# A helical minibinder against an H-NS-like protein

The starting design is a 71-residue minibinder with three helices, the first two of which lie against a mostly helical patch of the target. That target is a DNA-binding protein H-NS-like C-terminal domain-containing protein from unclassified Alphaproteobacteria.

Target sequence: MASKLPNIDNLSLPDLNELAARVQKAIAARKDEAKAEALNKLKALASAEGFSLDELMGKGPGGRRQRSDKGMKLKAKYVGPNGETYTGRGPTPKWLRTLERRGEKRDKFLVK

Starting design: SPEEARARRDRMLNYALIRLARLVKRRDRRRPSPALRERVAALREVLAALRAVSPEFADAGDRLERVLDSQ

The two are predicted to dock like this:
Amino acid sequence: MASKLPNIDNLSLPDLNELAARVQKAIAARKDEAKAEALNKLKALASAEGFSLDELMGKGPGGRRQRSDKGMKLKAKYVGPNGETYTGRGPTPKWLRTLERRGEKRDKFLVK
Amino acid sequence: SPEEARARRDRMLNYALIRLARLVKRRDRRRPSPALRERVAALREVLAALRAVSPEFADAGDRLERVLDSQ
């Protein structure tokens, strides 16, 4: 009968602490690698729809930083309760029209 | 702190995923196609991979799944 993992039952406490540290470091590395791979796939999917990932991330409600673009047409001015965004430009989106019909003021959804 | 910066980045990624999923689902409703359905499937795979390695995608991932499953 063979185990896939080493037997650690006889290790001293200091050796167990060292092993744990090495294991945590390896886990973190594997997670970073897996996240990088997932991010690359996401970039490809965004590109297939005509967007860069930065465009999709830069319009988030809490992630706004100073932007180098000149207009407000690329920035979300409003963020809805389900994470919907609206630049304030063009036709009013359905989610916002619905809320305004119910008596909600659009200023309630302004991005600070 | 590095942990806070990582968490913030992951929340931003989740928001980007939700926006992309909504866009793809809207396009598929307007003009259904196998290519758009493939992209929905690929988004599910990306979500599954991120859930496996990031706690920030545990709860936020449920919202993304609801978007991908919507009509």

On binder helix 1, Leu13, Ala16, Leu17 and Leu20 cover a nonpolar surface that includes target Leu39, Leu42, Leu53, Leu56 and Met57. On helix 2, Ala42 and Leu43 rest against target Leu45. Salt bridges flank this core, joining binder Asp10 to target Lys35, and binder Arg27 and Arg39 to target Glu49.

All structures and binding effects here are model predictions, and experiments might show otherwise. Each design is made from, and compared with, the best one so far, called the reference. Mutations always refer to the binder.

## The surface around target Leu45

Leu13→Ile + Arg39→Asp + Leu43→Phe comes out far behind the starting design in the prediction. No reliable binding arrangement emerges, so only the old contacts offer clues. Binder Arg39 lay against target Leu45 and paired with target Glu49. Aspartate would put one acid near another, a plausible liability, although the other two mutations also reshape residues in the core.

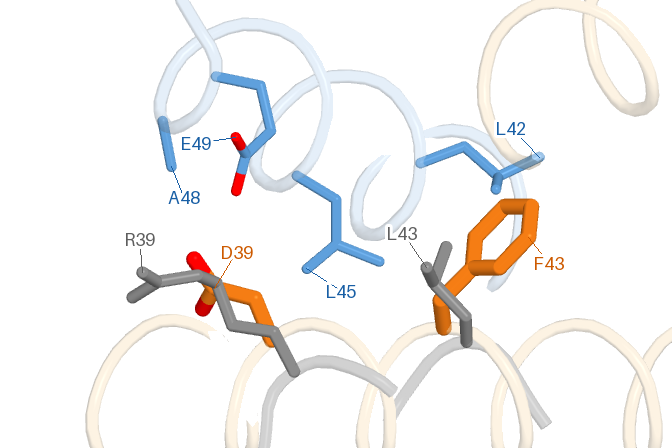
Arg39→Asp and Leu43→Phe, with old side chains gray, new ones orange, and target Leu42, Leu45, Ala48 and Glu49 blue. The close-ups each come from a single predicted structure, whose polar contacts are dashed; some don't hold up in repeat predictions, and the text doesn't count them.

With Leu23→Arg + Arg39→Val + Glu65→Arg, predicted affinity rises sharply, and this design becomes the reference. Binder Val39 gives up the salt bridge and settles against target Leu45 and Ala46. Binder Arg23 keeps leucine's contact with target Phe51, despite the like charge of target Lys59 nearby, while position 65 has no lasting contact. The whole binder shifts: its Leu17 moves from target Leu42 to Leu53, and its Leu20 exchanges target Leu45 and Glu49 for Leu42 and Phe51. A compact residue at 39 may let the core seat better, but no single mutation can be credited.

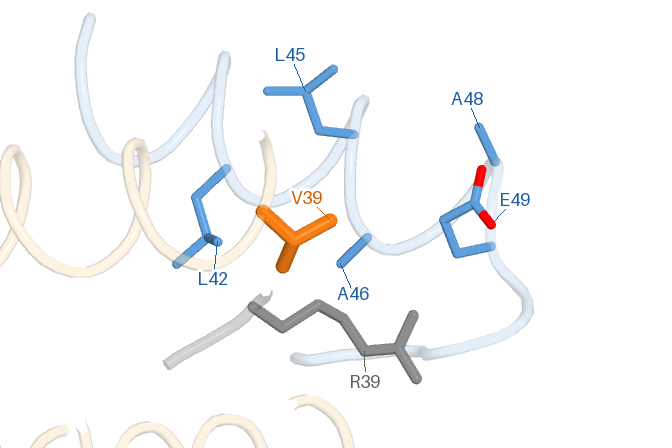
Arg39→Val beside target Leu42, Leu45, Ala46 and Glu49.

Asp28→Glu + Glu38→Arg + Ala60→Val leaves computed binding about level and is not kept. Binder positions 28 and 60 have no steady partner on the target, and either residue at 38 only grazes target Leu45. Elsewhere, binder Glu45 gains contact with target Lys41 as binder Val53 loses target Lys35.

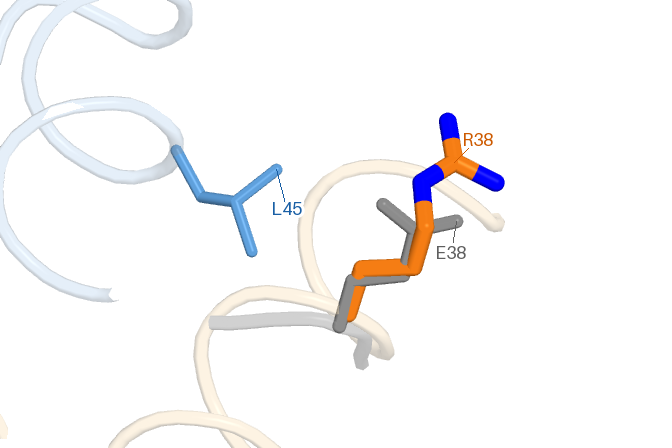
Glu38→Arg beside target Leu45.

Glu38→Arg + Phe57→Asn + Ala60→Val is predicted to improve binding, and all three mutations pass into the new reference. The contacts do not explain the gain, since binder Arg38 merely skims target Leu45 and the other two positions make no lasting contact. Comparison with the preceding design suggests either that Asn57, in a binder loop, helps indirectly or that Asp28→Glu had cancelled a benefit.

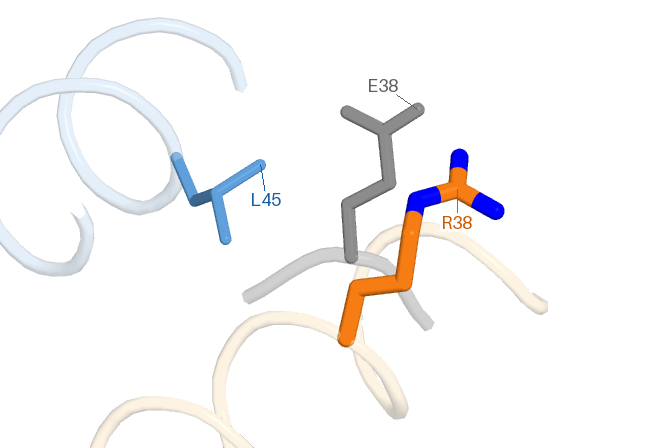
Glu38→Arg, shown with target Leu45.

## The polar rim

For Asp10→Trp + Ala35→Lys + Leu50→Trp, computed binding goes down steeply. Binder Trp10 forfeits the salt bridge to target Lys35 and finds no steady replacement. Binder position 35 still touches target Glu49, but its new lysine forms no salt bridge there, and binder Trp50 meets target Lys35 just as leucine did. The lost charge pair is the most visible candidate for the cost.

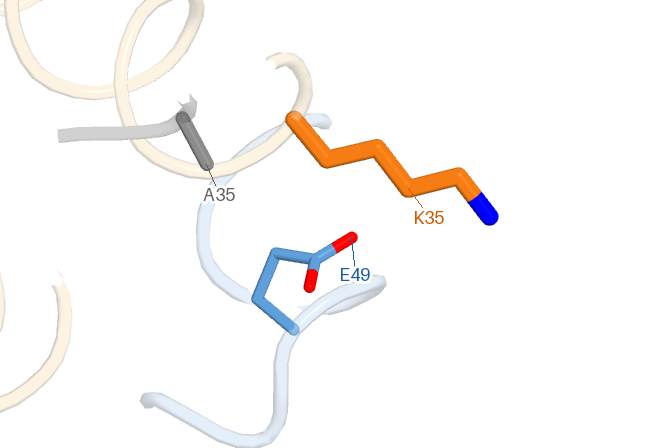
Ala35→Lys next to target Glu49.

Arg19→Leu + Arg27→Tyr + Ala42→Val is expected to be a much weaker binder, and it cannot be placed on the target with confidence. In the reference, binder Arg19 and Arg27 form hydrogen bonds to the target backbone at Leu56 and Glu49, respectively. A leucine side chain cannot make such a bond, and tyrosine has a different geometry. Valine also adds a branch where binder Ala42 meets target Leu42.

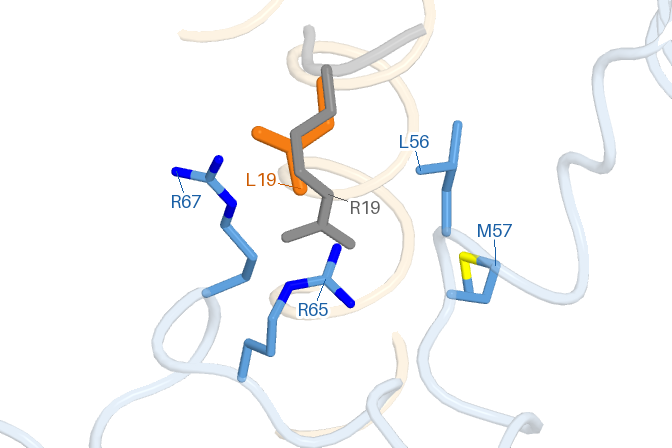
Arg19→Leu laid onto the reference pose, near target Leu56, Met57, Arg65 and Arg67.

## The nonpolar core

Leu13→Phe + Arg23→Glu + Leu43→Glu is predicted to impair binding. Binder Phe13 keeps target Leu39 and Met57 and adds Leu53, but the salt bridges from binder Arg6 to target Asp32 and from binder Asp10 to target Lys35 disappear. The new glutamates stay against target Phe51 and Leu42. Carboxylates are costly to strip of water, so these nonpolar neighbours probably suit them poorly.

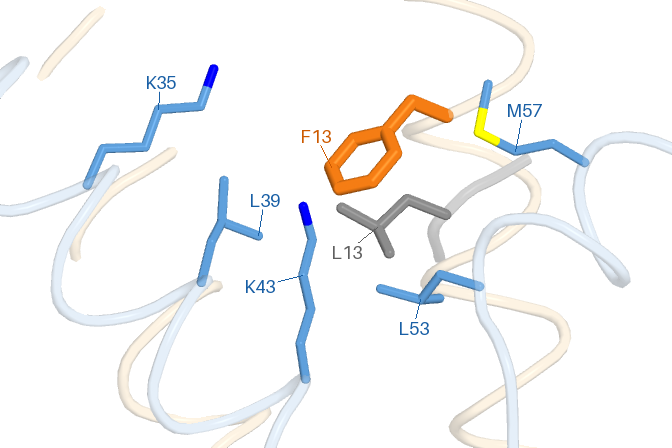
Leu13→Phe among target Lys35, Leu39, Leu53 and Met57.

Predicted affinity falls sharply with Arg8→His + Leu20→Tyr + Glu45→Tyr, which yields no dependable complex. Binder Leu20 sat among target Leu42, Phe51 and Leu56, where a larger ring with a polar tip may not fit. Replacing binder Glu45 also removes the charge that paired with target Lys41. Binder Arg8 had no steady contact to lose.

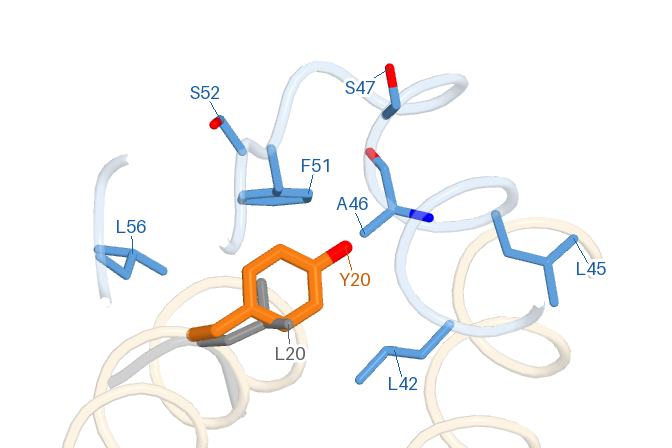
Leu20→Tyr laid onto the reference pose, among target Leu42, Leu45, Ala46, Phe51 and Leu56.

Met12→Leu + Tyr15→Trp + Val46→Phe comes out behind in the prediction. Binder positions 12 and 15 have little or no contact before or after. Binder Val46, however, touched target Ala38, Leu39 and Leu42, and phenylalanine trades the last of these for target Lys35. Binder Arg6 and Asp10 lose their salt bridges and binder Leu50 leaves that same lysine, suggesting that the ring disturbs its surroundings.

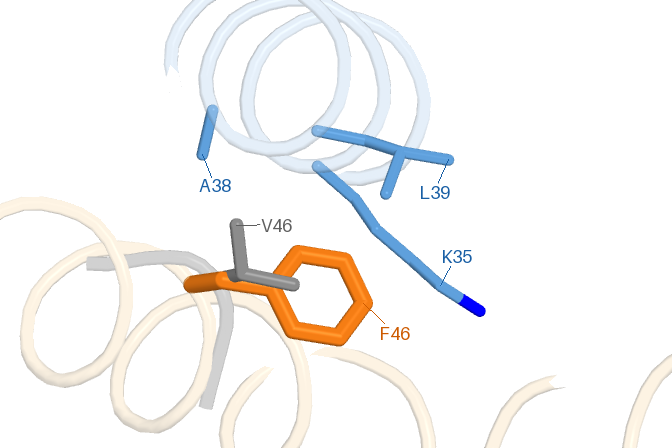
Val46→Phe near target Lys35, Ala38 and Leu39, with the old binder laid onto the new pose.

## Along the target helix from Lys31 to Glu49

With Ala49→His + Leu50→Phe + Ala52→Glu, computed binding goes down. Binder positions 49 and 50 remain on target Lys35, and the histidine also reaches target Ala34. Binder Glu52 touches target Lys31, as alanine did, without forming a salt bridge. No contact is lost, so the cause of the decline is unclear.

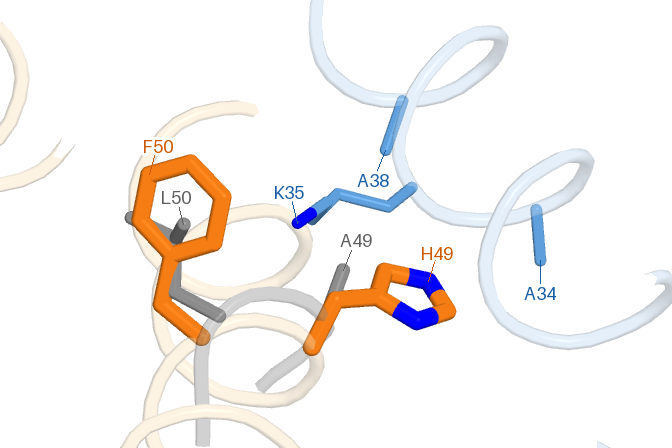
Ala49→His and Leu50→Phe beside target Ala34, Lys35 and Ala38.

Arg8→Tyr + Val39→Leu + Ala42→Tyr is predicted to impair binding severely. Binder position 8 stays out of contact, while Leu39 extends to target Glu49 and Phe51. Binder Tyr42 adds target Lys41 and Leu45, plus a hydrogen bond to the backbone of target Ala38. Meanwhile binder Glu45 loses its salt bridge, binder Val46 leaves target Ala38, and binder Leu17 leaves target Leu53. The larger side chains seem to win contacts at the expense of other residues.

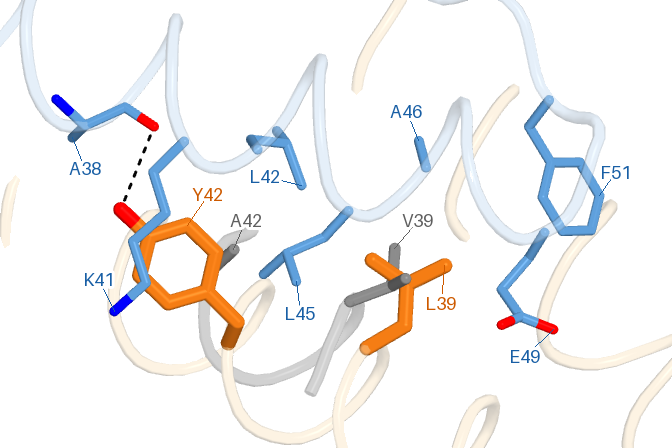
Val39→Leu and Ala42→Tyr with target Ala38, Lys41, Leu42, Leu45, Glu49 and Phe51.

Arg6→Lys + Asp10→Glu + Ala52→Phe is expected to be a weaker binder. The first two mutations preserve charge, yet the salt bridges to target Asp32 and Lys35 both vanish, which suggests that side-chain length and shape matter here too. Binder Phe52 stays against target Lys31 and adds a hydrogen bond through its own backbone, apparently without making up the difference.

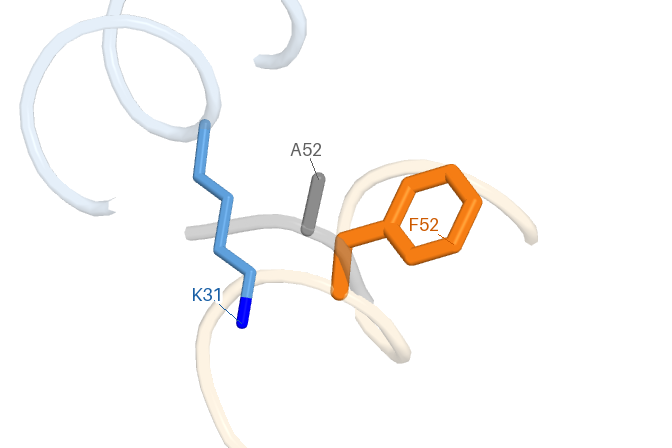
Ala52→Phe next to target Lys31.

## The surface around target Leu56 and Met57

Arg19→Trp + Val39→Arg + Ala42→Trp comes out far behind in the prediction, with its placement uncertain. It removes the arginine that bonded to the backbone of target Leu56. It also puts bulky residues where binder Val39 and Ala42 lay against target Leu45, Ala46 and Leu42, so crowding is a reasonable guess.

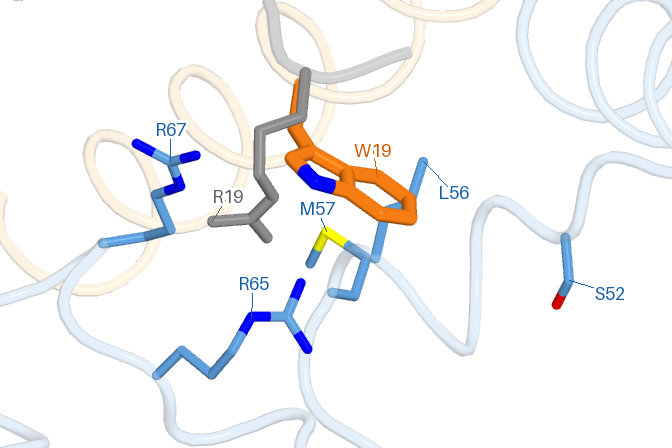
Arg19→Trp laid onto the reference pose, near target Ser52, Leu56, Met57, Arg65 and Arg67.

For Leu13→Met + Arg23→Met + Arg38→Phe, predicted affinity falls a long way. The methionines keep the old partners, with binder Met13 adding target Leu53, and binder Phe38 rests more fully on target Leu45. Elsewhere, binder Leu17 loses target Leu53 and binder Leu50 loses target Lys35. Methionine at 13 may displace its neighbour, but these modest changes hardly account for so large a drop.

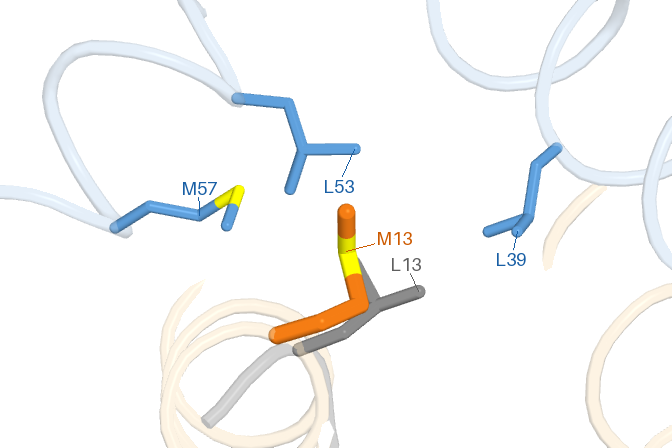
Leu13→Met with target Leu39, Leu53 and Met57, the old binder laid onto the new pose.

## The core and its two ends

Computed binding goes down greatly with Leu13→Ala + Leu36→Ile + Val53→Glu. Binder Ala13 no longer reaches target Leu39 or Met57, and the binder shifts, its position 36 moving from target Glu49 to Phe51. Binder Glu53 leaves target Lys31 to pair with target Lys35, close to the like charge of target Asp32. Binder Arg19 gains a salt bridge to target Glu55, but binder Arg6 and Asp10 lose theirs. Both the missing core bulk and the added charge could contribute.

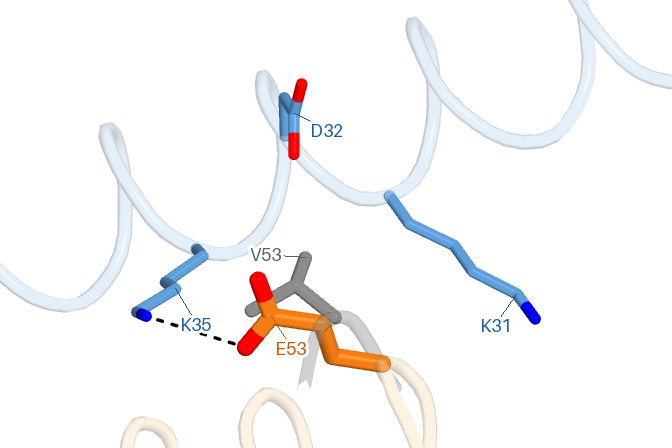
Val53→Glu near target Lys31, Asp32 and Lys35, with the old binder laid onto the new pose.

Arg23→Trp + Leu43→Tyr + Val46→Trp is expected to be a far weaker binder and gives no trustworthy bound structure. Binder Arg23 lay on target Phe51, while binder Leu43 and Val46 shared target Leu42. Three large aromatic side chains probably need more room than these sites offer.

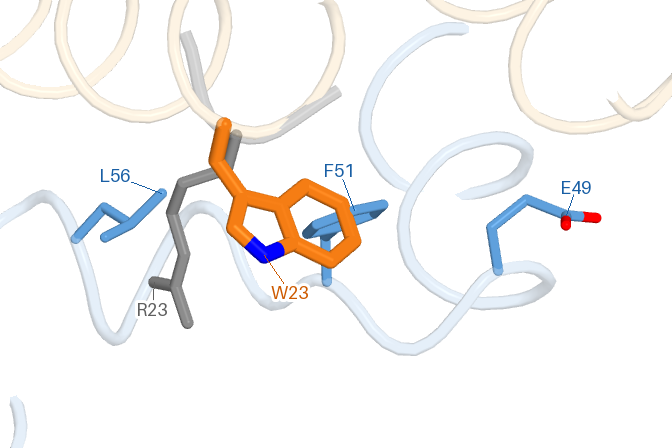
Arg23→Trp laid onto the reference pose, beside target Glu49, Phe51 and Leu56.

With Tyr15→Arg + Ala52→Glu + Val53→Asp, predicted affinity falls. Binder position 15 still has no steady partner, and the two acids largely surrender the contact that alanine and valine made with target Lys31. Like glutamate before it, binder Asp53 pairs with target Lys35 but approaches target Asp32, so repulsion may offset the attraction.

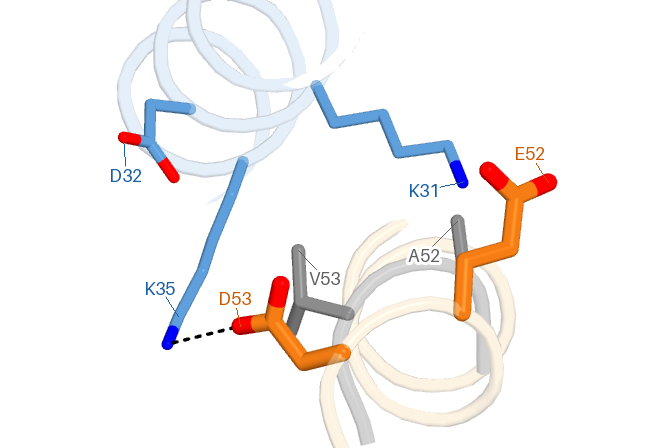
Val53→Asp and Ala52→Glu beside target Lys31, Asp32 and Lys35.

Ala16→Gln + Leu17→Ile + Leu43→Val is predicted to impair binding greatly, and no convincing complex results. Binder Ala16 sat against target Leu56 and Met57, probably a poor site for a longer, polar side chain. The two leucines met target Leu53 and Leu42. Their replacements branch nearer the backbone, which alters their shape and generally suits helices less well.

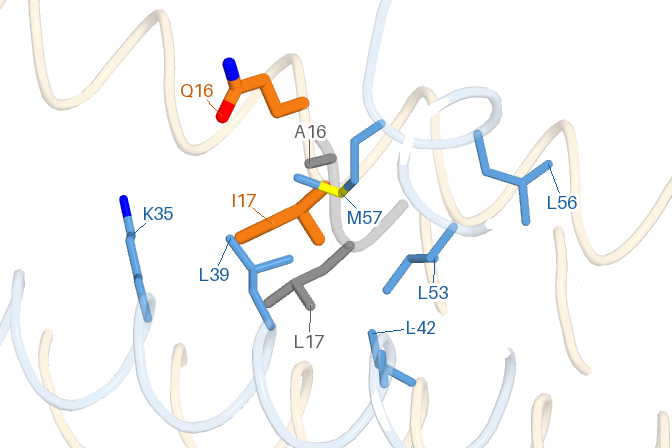
Ala16→Gln and Leu17→Ile with target Leu39, Leu42, Leu53, Leu56 and Met57.

## The interface as a whole

The best design carries Leu23→Arg + Glu38→Arg + Arg39→Val + Phe57→Asn + Ala60→Val + Glu65→Arg. It comes out far ahead of the start in the prediction, and its interface is modelled with confidence.

Final design: SPEEARARRDRMLNYALIRLARRVKRRDRRRPSPALRRVVAALREVLAALRAVSPENADVGDRLRRVLDSQ

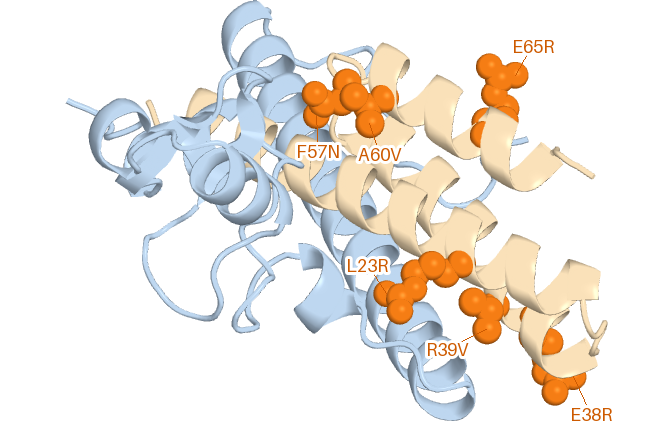
The final complex, with the target pale blue, the binder pale orange and side chains that differ from the start as orange spheres.

Because the mutations came in groups, the preferences of single positions are inferences. The predictions favor a core of small and medium aliphatic side chains. Binder Leu13, Ala16, Leu17 and Leu20 cover target Leu39, Leu42, Phe51, Leu53, Leu56 and Met57, while binder Val39, Ala42, Leu43 and Val46 follow the target helix from Ala38 to Ala46.

Around that core, they favor polar side chains of suitable reach. Binder Arg6, Asp10 and Glu45 pair with target Asp32, Lys35 and Lys41, binder Arg19 and Arg27 bond to the target backbone, and binder Arg23 lies on target Phe51.

They argue against enlarging binder Ala16, Leu20, Val39, Ala42 or Val46, reshaping binder Leu13 or Leu43, and placing acids at binder positions 52 and 53. On this target, an added contact or a conserved charge does not ensure better predicted binding, especially when existing salt bridges are lost along the way.